Target, a DUF4325 domain-containing protein from Companilactobacillus: MKKIVIQKVINNSLAVNTEQGKMVFTVINEALNHGEKITIDFTGLSTITTAFLNLSIGRLYQMNTQEELKERINVDLSTLSLYQQEKLQRVIDNVKVKIDDEKLNEG

Starting nanobody: EVQLVESGGGLVQPGGSLRLSCVGSGRTFSSYSLGWYRQAPGQEPEFLARIYPTGSTDYADSVKGRFTISRDLAKSTVYLQMDYLKPEDTAVYYCNAANIERLDDAWGQGTQVTVSS

Computed backbone of the complex, before any changes:
């Protein structure tokens, strides 16, 4: 089980833009391509935006089957507030319907 | 692990109302966020509404103000109240239970809603 600490990947407590999202997605996707099981850790983040989540976590649903994600990815919910968990689920719902959320929208 | 069964679909005239129910079995229903999607023939699935473990709700813009999600945790049931139905609402409606920790969803088999004169 490989632990991916987003704050360490982006070297920032603010996870707010698409470029940071692409960095995190690349790290996760490379681990998946090598057959690794991973835990996503949100420790140390003070701000998490939908723009970031769309290109980091939401994009995984576009590139992988739900079966693969279920088997290989765990989100450490203890590192997210309830509000942040709801924001993440909203991102997932929007991606499953192929809504173009690449624009910065306040959710 | 959790199984979902929708009911309440049927034929209704434009402007009418319908209430869908989704009964879950298995693990504790209260720990899931619960939602509704629909899919018309030849189209991608469309997200409609979600109710979170906290009780807060979220709606797609296309149904906001007309559809209401609610739940009865004692009965392991989530509901979708649909008012002011239009022909464009014709679709198979699916309930969904989501667990973001494991990125794992459960889906019902769907219930047909047809809005037609």
């Amino acid at each position: 089980m490989k632990k991916i600490v987003i704050q360490k990947v982006i070297n920032n407590s603010l996870a707010v833009n698409t470029e940071q999202g692409k960095m995190v997605f690349t790290v996760i996707n490379e681990a998946l391509n090598h057959g690794e099981k991973i835990t996503i850790d949100f420790t140390g983040l003070s701000t998490i935006t939908t723009a970031f989540l769309n290109l980091s976590i939401g994009r995984l649903y576009q590139m992988n089957t739900q079966e693969e994600l279920k088997e290989r990815i765990n989100v450490d919910l203890s590192t997210l507030s309830l509000y942040q968990q709801e924001k993440l689920q909203r991102v997932i719902d929007n991606v499953k319907v192929k809504i173009d959320d690449e624009k910065l929208n306040e959710g | 692990e959790v199984q979902l069964v929708e009911s309440g679909g049927g034929l209704v005239q434009p402007g009418g109302s319908l209430r869908l129910s989704c009964v879950g079995s298995g693990r504790t229903f209260s720990s899931y966020s619960l939602g509704w999607y629909r899919q018309a023939p030849g189209q991608e699935p469309e997200f409609l509404a979600r109710i979170y473990p906290t009780g807060s709700t979220d709606y797609a813009d296309s149904v906001k103000g007309r559809f209401t999600i609610s739940r009865d945790l004692a009965k392991s049931t989530v509901y979708l109240q649909m008012d002011y139905l239009k022909p464009e609402d014709t679709a198979v409606y699916y309930c969904n239970a989501a667990n973001i920790e494991r990125l794992d969803d459960a889906w019902g088999q769907g219930t047909q809603v047809t809005v037609s004169s």

The site is mostly helical, with a strand at target Ile73 to Val75. The binder's CDR3 covers a hydrophobic patch including target Tyr61, Ile73, Val75 and Leu77, while CDR2 meets target Glu86, Gln89, Arg90 and Asp93. Numbering is sequential along each chain, not by an antibody scheme. All structures and changes in binding are computed from modelled interfaces, not measured. Mutations are always in the binder, and each candidate is made from and compared with the running best, initially the starting nanobody.

Candidate 1 is Arg50Asn + Arg102Asn + Asp104Asn. Arg50 forms a salt bridge with target Asp93, Arg102 grazes the target around Lys70, and Asp104 rests against that lysine. The candidate underperforms heavily in silico and yields no reliable pose. Removing three charges, one of them paired, plausibly weakens electrostatic complementarity.

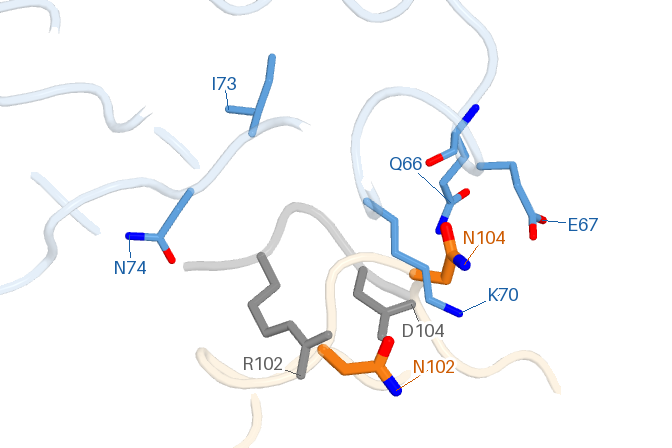
Arg102Asn and Asp104Asn, overlaid on the earlier pose near target Lys70 and Asn74, with old side chains gray, new ones orange and target residues blue. Each close-up shows one of several predicted models, with close polar atoms joined by dashes; a bond that most other predictions lack is treated as absent in the text.

Candidate 2, Arg50His + Leu103Gly, changes the same arginine and a CDR3 leucine lying against target Tyr61, Ile73 and Val75. In silico it underperforms by a wide margin, and its placement is uncertain. Histidine is shorter than arginine and mostly neutral, while glycine would leave the hydrophobic patch uncovered.

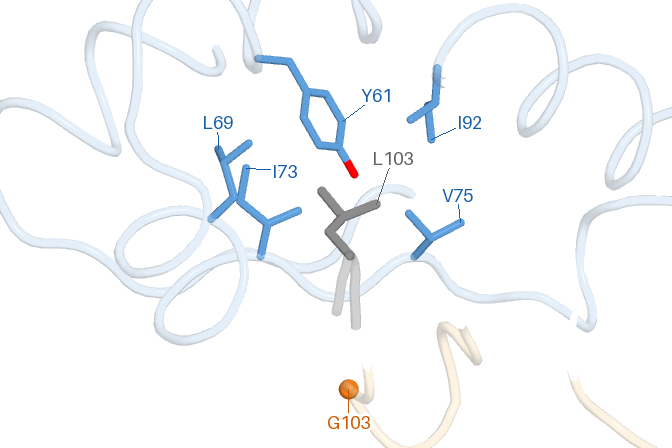
Leu103Gly, overlaid on the earlier pose near target Tyr61, Ile73 and Val75.

Candidate 3 is Glu101Met + Leu103Ser + Asp105Thr. Besides Leu103, this alters Glu101, which touches target Leu77 and hydrogen-bonds backbone to backbone with Val75, and Asp105, which pairs with target Lys96. It underperforms severely in silico, with no dependable complex. Serine probably covers too little of the patch, and threonine cannot form the salt bridge.

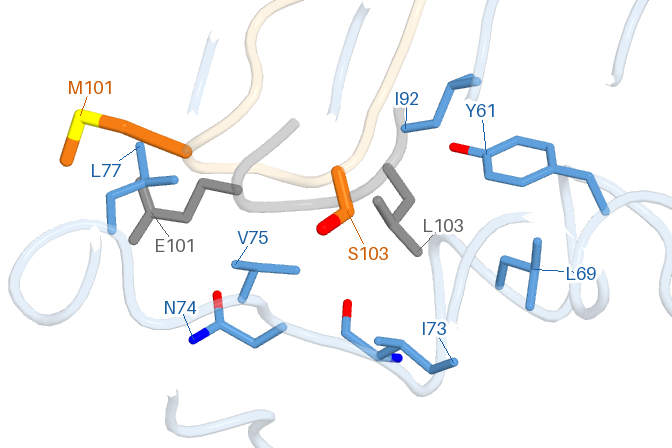
Leu103Ser and Glu101Met, overlaid on the earlier pose near target Tyr61, Val75 and Leu77.

Candidate 4 carries Tyr52His + Ile100Tyr + Leu103Gln. Tyr52 lies against target Glu86 and Gln89, Ile100 against Leu77, Gln85 and Gln89, and Leu103 on the patch. The result underperforms greatly in silico and cannot be placed confidently. A bulky ring at 100 may fit poorly, although the other mutations could contribute.

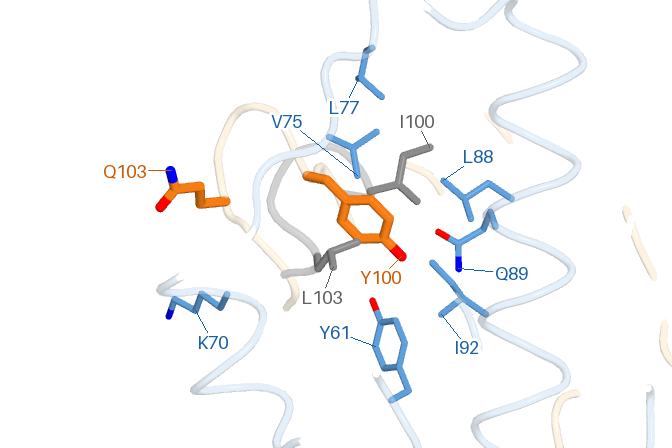
Ile100Tyr and Leu103Gln, overlaid on the earlier pose near target Tyr61, Leu77 and Gln89.

Candidate 5, Thr54Ser + Ser56Asn, replaces two CDR2 residues that hydrogen-bond to target Glu86. It roughly matches the running best in silico and is not kept. Both new side chains retain the bond, suggesting that small polar donors are interchangeable here.

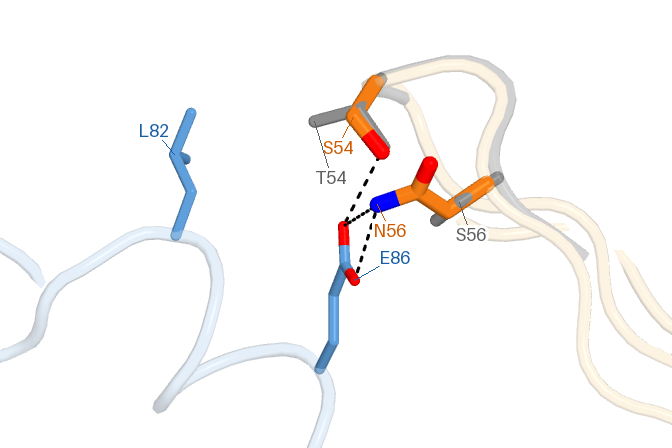
Thr54Ser and Ser56Asn beside target Leu82 and Glu86.

Candidate 6 is Tyr52Arg + Asp58Ala + Ile100Met. Tyr52 and Ile100 both touch target Gln89, and Asp58 forms a salt bridge with target Arg90. In silico, this combination underperforms sharply. Arg52 pairs with target Glu86 but sits near Arg90, which has lost its partner. Met100 reaches target Leu88 but leaves Leu77. Charge repulsion and altered packing may outweigh the new pairing.

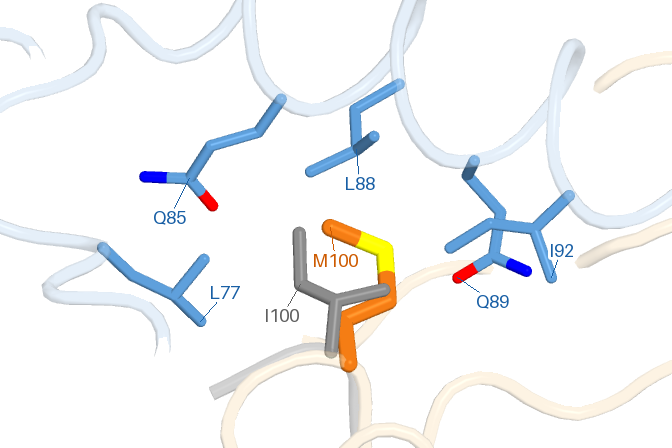
Ile100Met among target Leu77, Gln85, Leu88 and Gln89.

Candidate 7 is Ser33Pro + Ser56Asn. Ser33, in CDR1, only brushes target Gln89, and Ser56 bonds to target Glu86. The pair outperforms in silico and becomes the running best. Both contacts persist, and binder Asp105 gains a hydrogen bond to target Gln66, although Arg50 and Ile100 lose some packing. Proline may stiffen the loop, but the contacts do not clearly explain the gain.

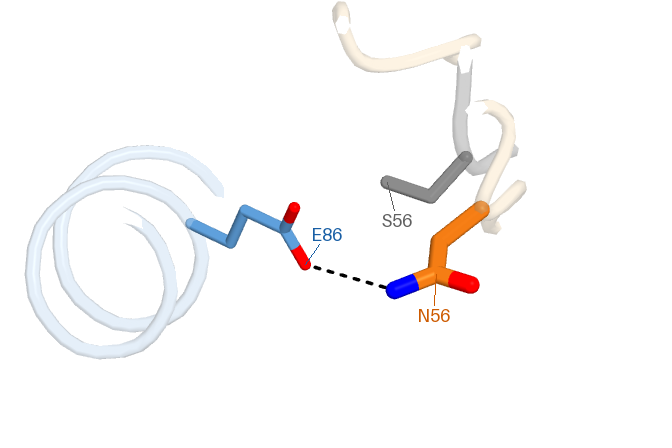
Ser56Asn beside target Glu86.

Candidate 8, Glu101Leu + Leu103Tyr, alters the residue bonded to the backbone of target Val75 and the leucine now touching target Tyr61, Leu69 and Ile73. It underperforms substantially in silico. Tyr103 hydrogen-bonds to target Tyr61 and Leu101 adds packing, but the backbone bond disappears and binder Ile100 leaves target Leu77. The loop probably sits less well along the strand.

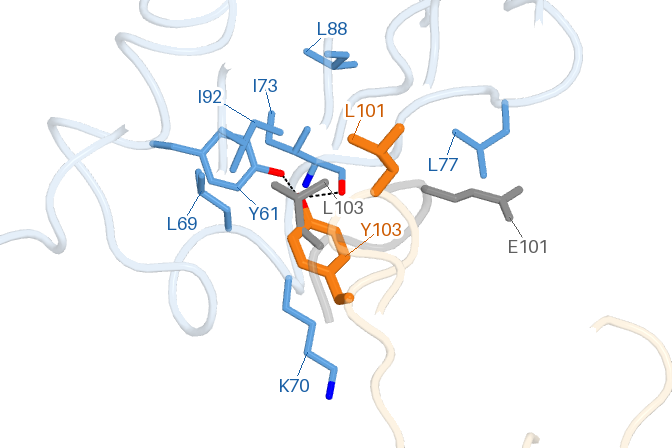
Leu103Tyr and Glu101Leu near target Tyr61, Leu69, Leu77 and Leu88.

Candidate 9 combines Tyr52Arg + Asn56Met + Leu103Met. The first two positions contact target Glu86, and the third covers the patch. This candidate underperforms in silico. Met103 keeps the leucine's contacts, but target Glu86 loses its hydrogen bonds from binder positions 54 and 56, and Arg52 again approaches target Arg90. The cost therefore seems to lie in CDR2.

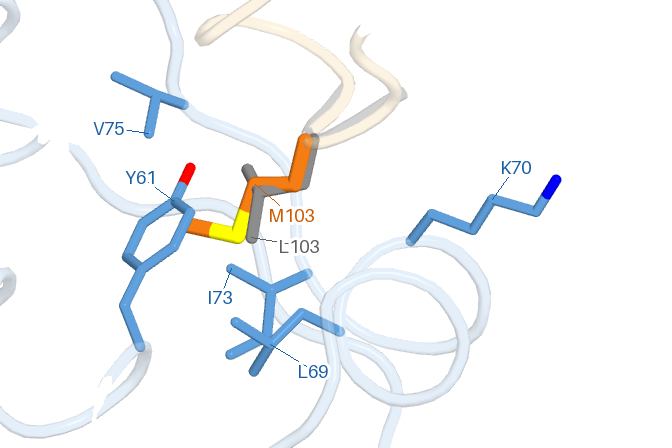
Leu103Met against target Tyr61, Leu69 and Ile73.

Candidate 10 is Asn56His + Glu101Trp + Asp105Asn, at residues that hydrogen-bond to target Glu86, Val75 and Gln66, respectively. In silico it underperforms markedly, leaving no trustworthy pose. Tryptophan may disturb the pairing with the strand, and CDR3 also loses two negative charges.

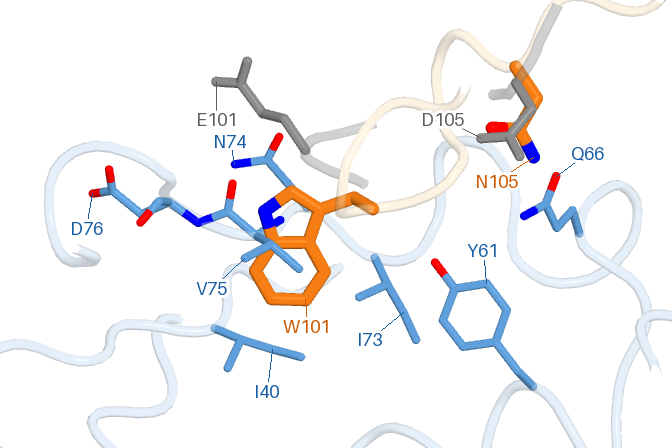
Glu101Trp and Asp105Asn, overlaid on the earlier pose near target Gln66, Asn74 and Val75.

Candidate 11 is Tyr52His + Asp104Leu + Asp105Tyr. Tyr52 contacts target Glu86 and Gln89, Asp104 pairs with Lys70, and Asp105 bonds to Gln66. The design underperforms in silico. Tyr105 packs broadly, against target Tyr61, Gln66, Ile92 and Lys96, but the pose shifts. His52 hardly reaches the target, and the salt bridge and both bonds to Glu86 vanish, probably outweighing the added packing.

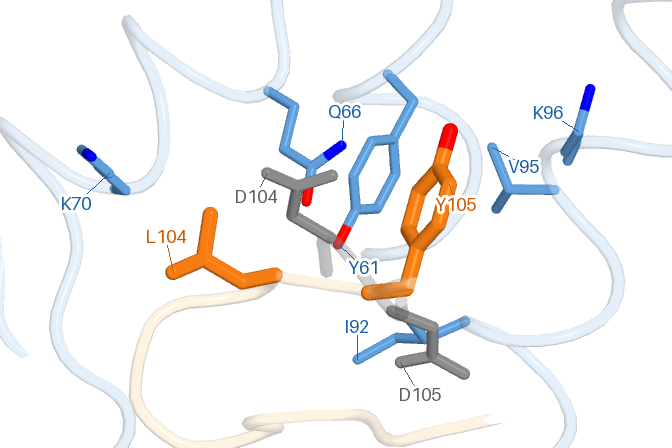
Asp105Tyr and Asp104Leu near target Gln66, Lys70 and Lys96, with the earlier binder overlaid on the new pose.

Candidate 12 is Tyr52Phe + Pro53Val + Leu103Arg. Tyr52 lies on target Glu86 and Gln89, Pro53 has no steady contact, and Leu103 covers the patch. It outperforms the running best in silico and takes its place. Phe52 extends its packing to target Arg90, while Val53 has no steady contact either. Arg103 rests on target Tyr61, Gln66 and Leu69, and binder Trp107 gains a hydrogen bond to Gln66. The tyrosine hydroxyl appears dispensable, and arginine's long aliphatic stem may stand in for leucine, but no mutation is isolated.

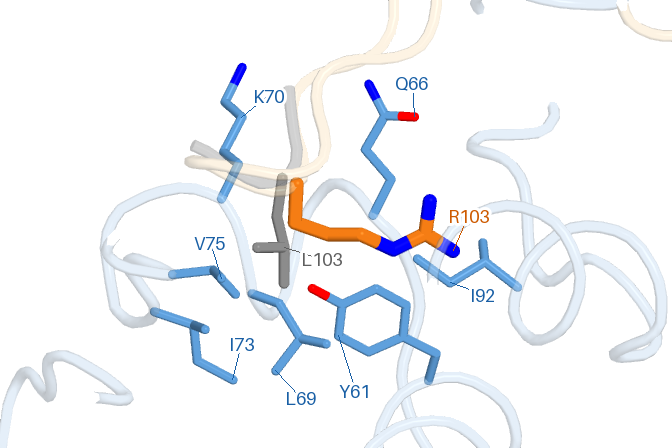
Leu103Arg near target Tyr61, Gln66 and Leu69.

Candidate 13 carries Thr54Ile + Ile100Asn + Asp104Tyr. Thr54 bonds to target Glu86, Ile100 now nestles among Val75, Leu77, Leu88, Gln89 and Ile92, and Asp104 touches Lys70. It underperforms badly in silico, with no settled pose. Losing a donor and placing an amide in a hydrophobic pocket are both likely costs.

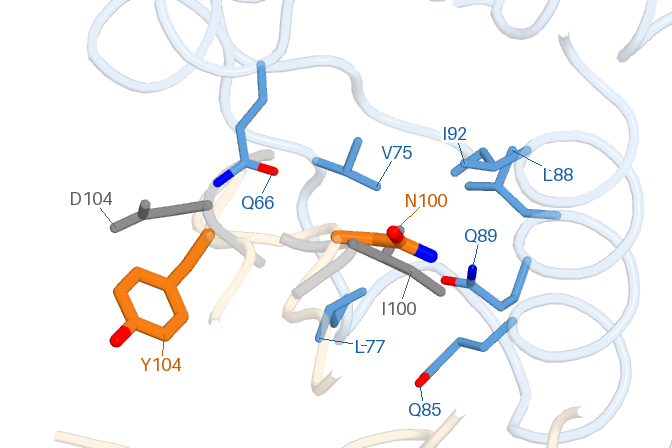
Ile100Asn and Asp104Tyr, overlaid on the earlier pose near target Gln66, Leu77 and Leu88.

Candidate 14 is Ile100Val + Arg103Ser + Asp105Pro. Ile100 occupies that pocket, Arg103 lies on target Tyr61, Gln66 and Leu69, and Asp105 makes a backbone-mediated bond with Gln66. In silico the candidate underperforms by far, and its pose is unreliable. Two packing side chains shrink, and proline may distort the loop.

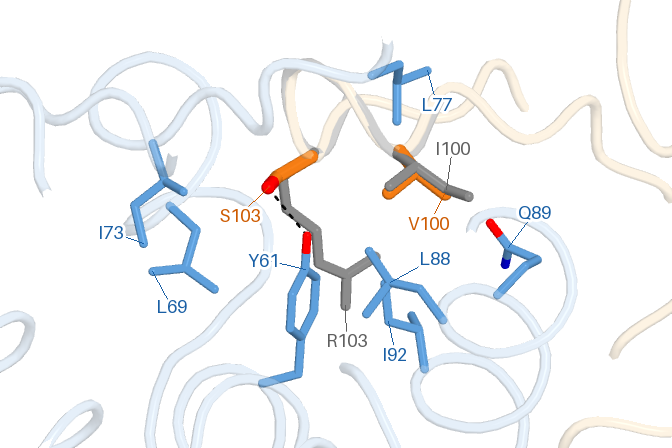
Ile100Val and Arg103Ser near target Tyr61, Leu69, Leu77 and Leu88.

Candidate 15 is Phe52Leu + Asn56Ile + Asp105Asn. Phe52 spans target Glu86, Gln89 and Arg90, while Asn56 bonds to Glu86 and Asp105 to Gln66. It underperforms heavily in silico, without a credible pose. Leucine lacks the flat ring and isoleucine has no side-chain donor, so CDR2 probably fits the helix less well.

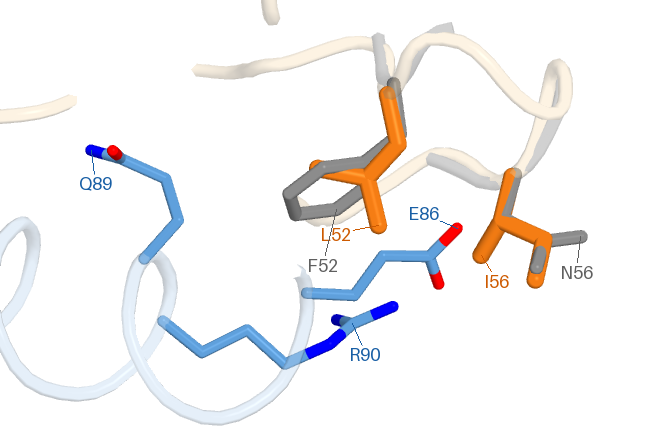
Phe52Leu and Asn56Ile, overlaid on the earlier pose near target Glu86, Gln89 and Arg90.

Candidate 16, Asp58Glu + Ile100Tyr, changes the partner of target Arg90 and the isoleucine in the pocket beside target Leu77. In silico it underperforms severely, and no placement is convincing. Glutamate preserves the charge, so crowding by tyrosine is the likelier cause.

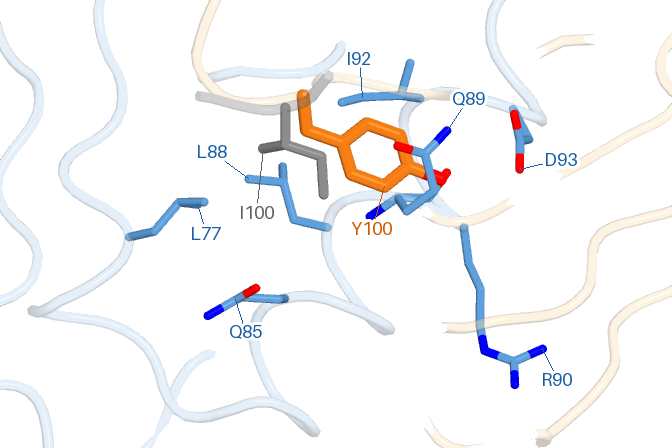
Ile100Tyr, overlaid on the earlier pose near target Leu77, Leu88, Gln89 and Ile92.

Candidate 17 is Asp58Thr + Asn99Val + Arg103Leu. Asp58 pairs with target Arg90, Asn99 has no steady contact, and Arg103 lies on target Tyr61, Gln66 and Leu69. This set outperforms in silico and is carried forward. Leu103 packs against target Leu69, Ile73 and Val75, with backbone-mediated bonds to Tyr61 and Gln66. Thr58 only skims Arg90, and Val99 makes no lasting contact. Fuller coverage of the patch may compensate for the lost salt bridge, though the credit cannot be divided.

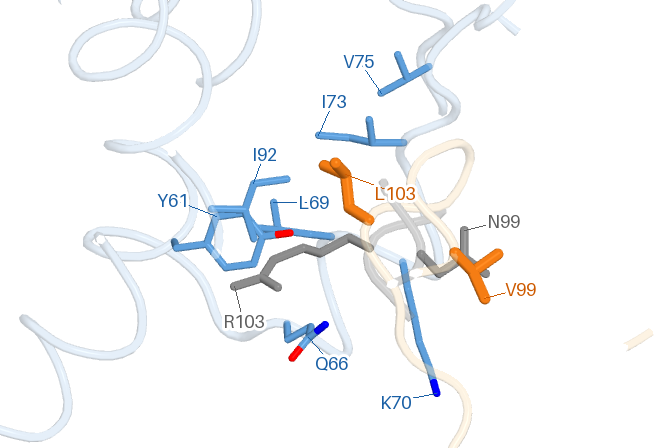
Arg103Leu and Asn99Val, shown with target Tyr61, Leu69, Ile73 and Val75.

Candidate 18 is Thr57Asn + Ile100Glu. Thr57 grazes target Arg90, and Ile100 contacts target Leu77, Leu88 and Gln89. It underperforms greatly in silico, with no reliable complex. Burying a carboxylate between leucines is the probable penalty.

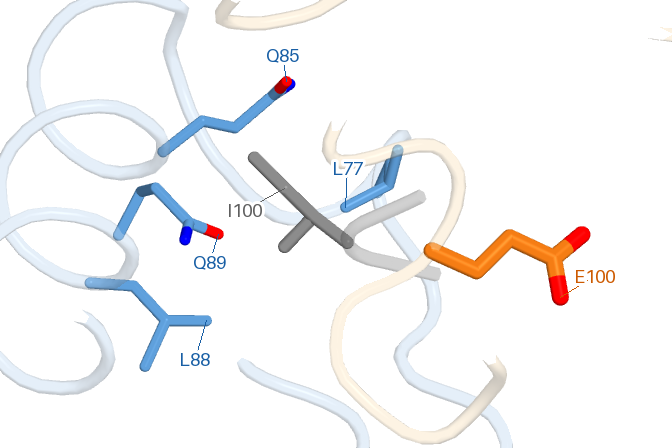
Ile100Glu, overlaid on the earlier pose near target Leu77, Leu88 and Gln89.

The overall best is candidate 17, which carries Ser33Pro + Tyr52Phe + Pro53Val + Ser56Asn + Asp58Thr + Asn99Val, with Leu103 restored. It far outperforms the starting nanobody in silico, and its interface is predicted with confidence.

Final sequence: EVQLVESGGGLVQPGGSLRLSCVGSGRTFSSYPLGWYRQAPGQEPEFLARIFVTGNTTYADSVKGRFTISRDLAKSTVYLQMDYLKPEDTAVYYCNAAVIERLDDAWGQGTQVTVSS

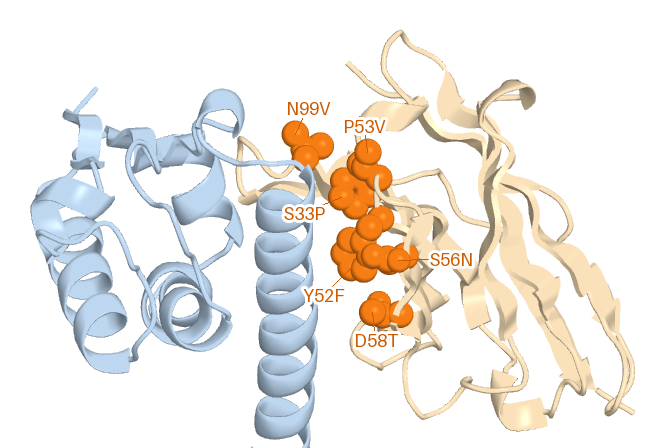
The final complex, with the target pale blue, the binder pale orange and side chains that differ from the start as orange spheres.

The predictions favor a CDR3 with isoleucine at 100, against target Leu77 and Leu88, and a sizeable aliphatic side chain at 103, against Leu69, Ile73 and Val75. Leucine serves there in the best design, although arginine is tolerated. Between them, binder Glu101 keeps its backbone paired with target Val75. In CDR2, they favor phenylalanine or tyrosine at 52 and small donors at 54 and 56 for target Glu86. Binder Arg50, Asp104 and Asp105 supply charges complementary to target Asp93, Lys70 and Lys96, whereas the salt bridge from position 58 appears expendable.

The predictions disfavor replacing Ile100, shrinking position 103, placing hydrophobic residues at 54, 56 or 101, and putting a positive charge at 52, near target Arg90. Because every candidate combines mutations, these preferences are inferred from patterns rather than single substitutions.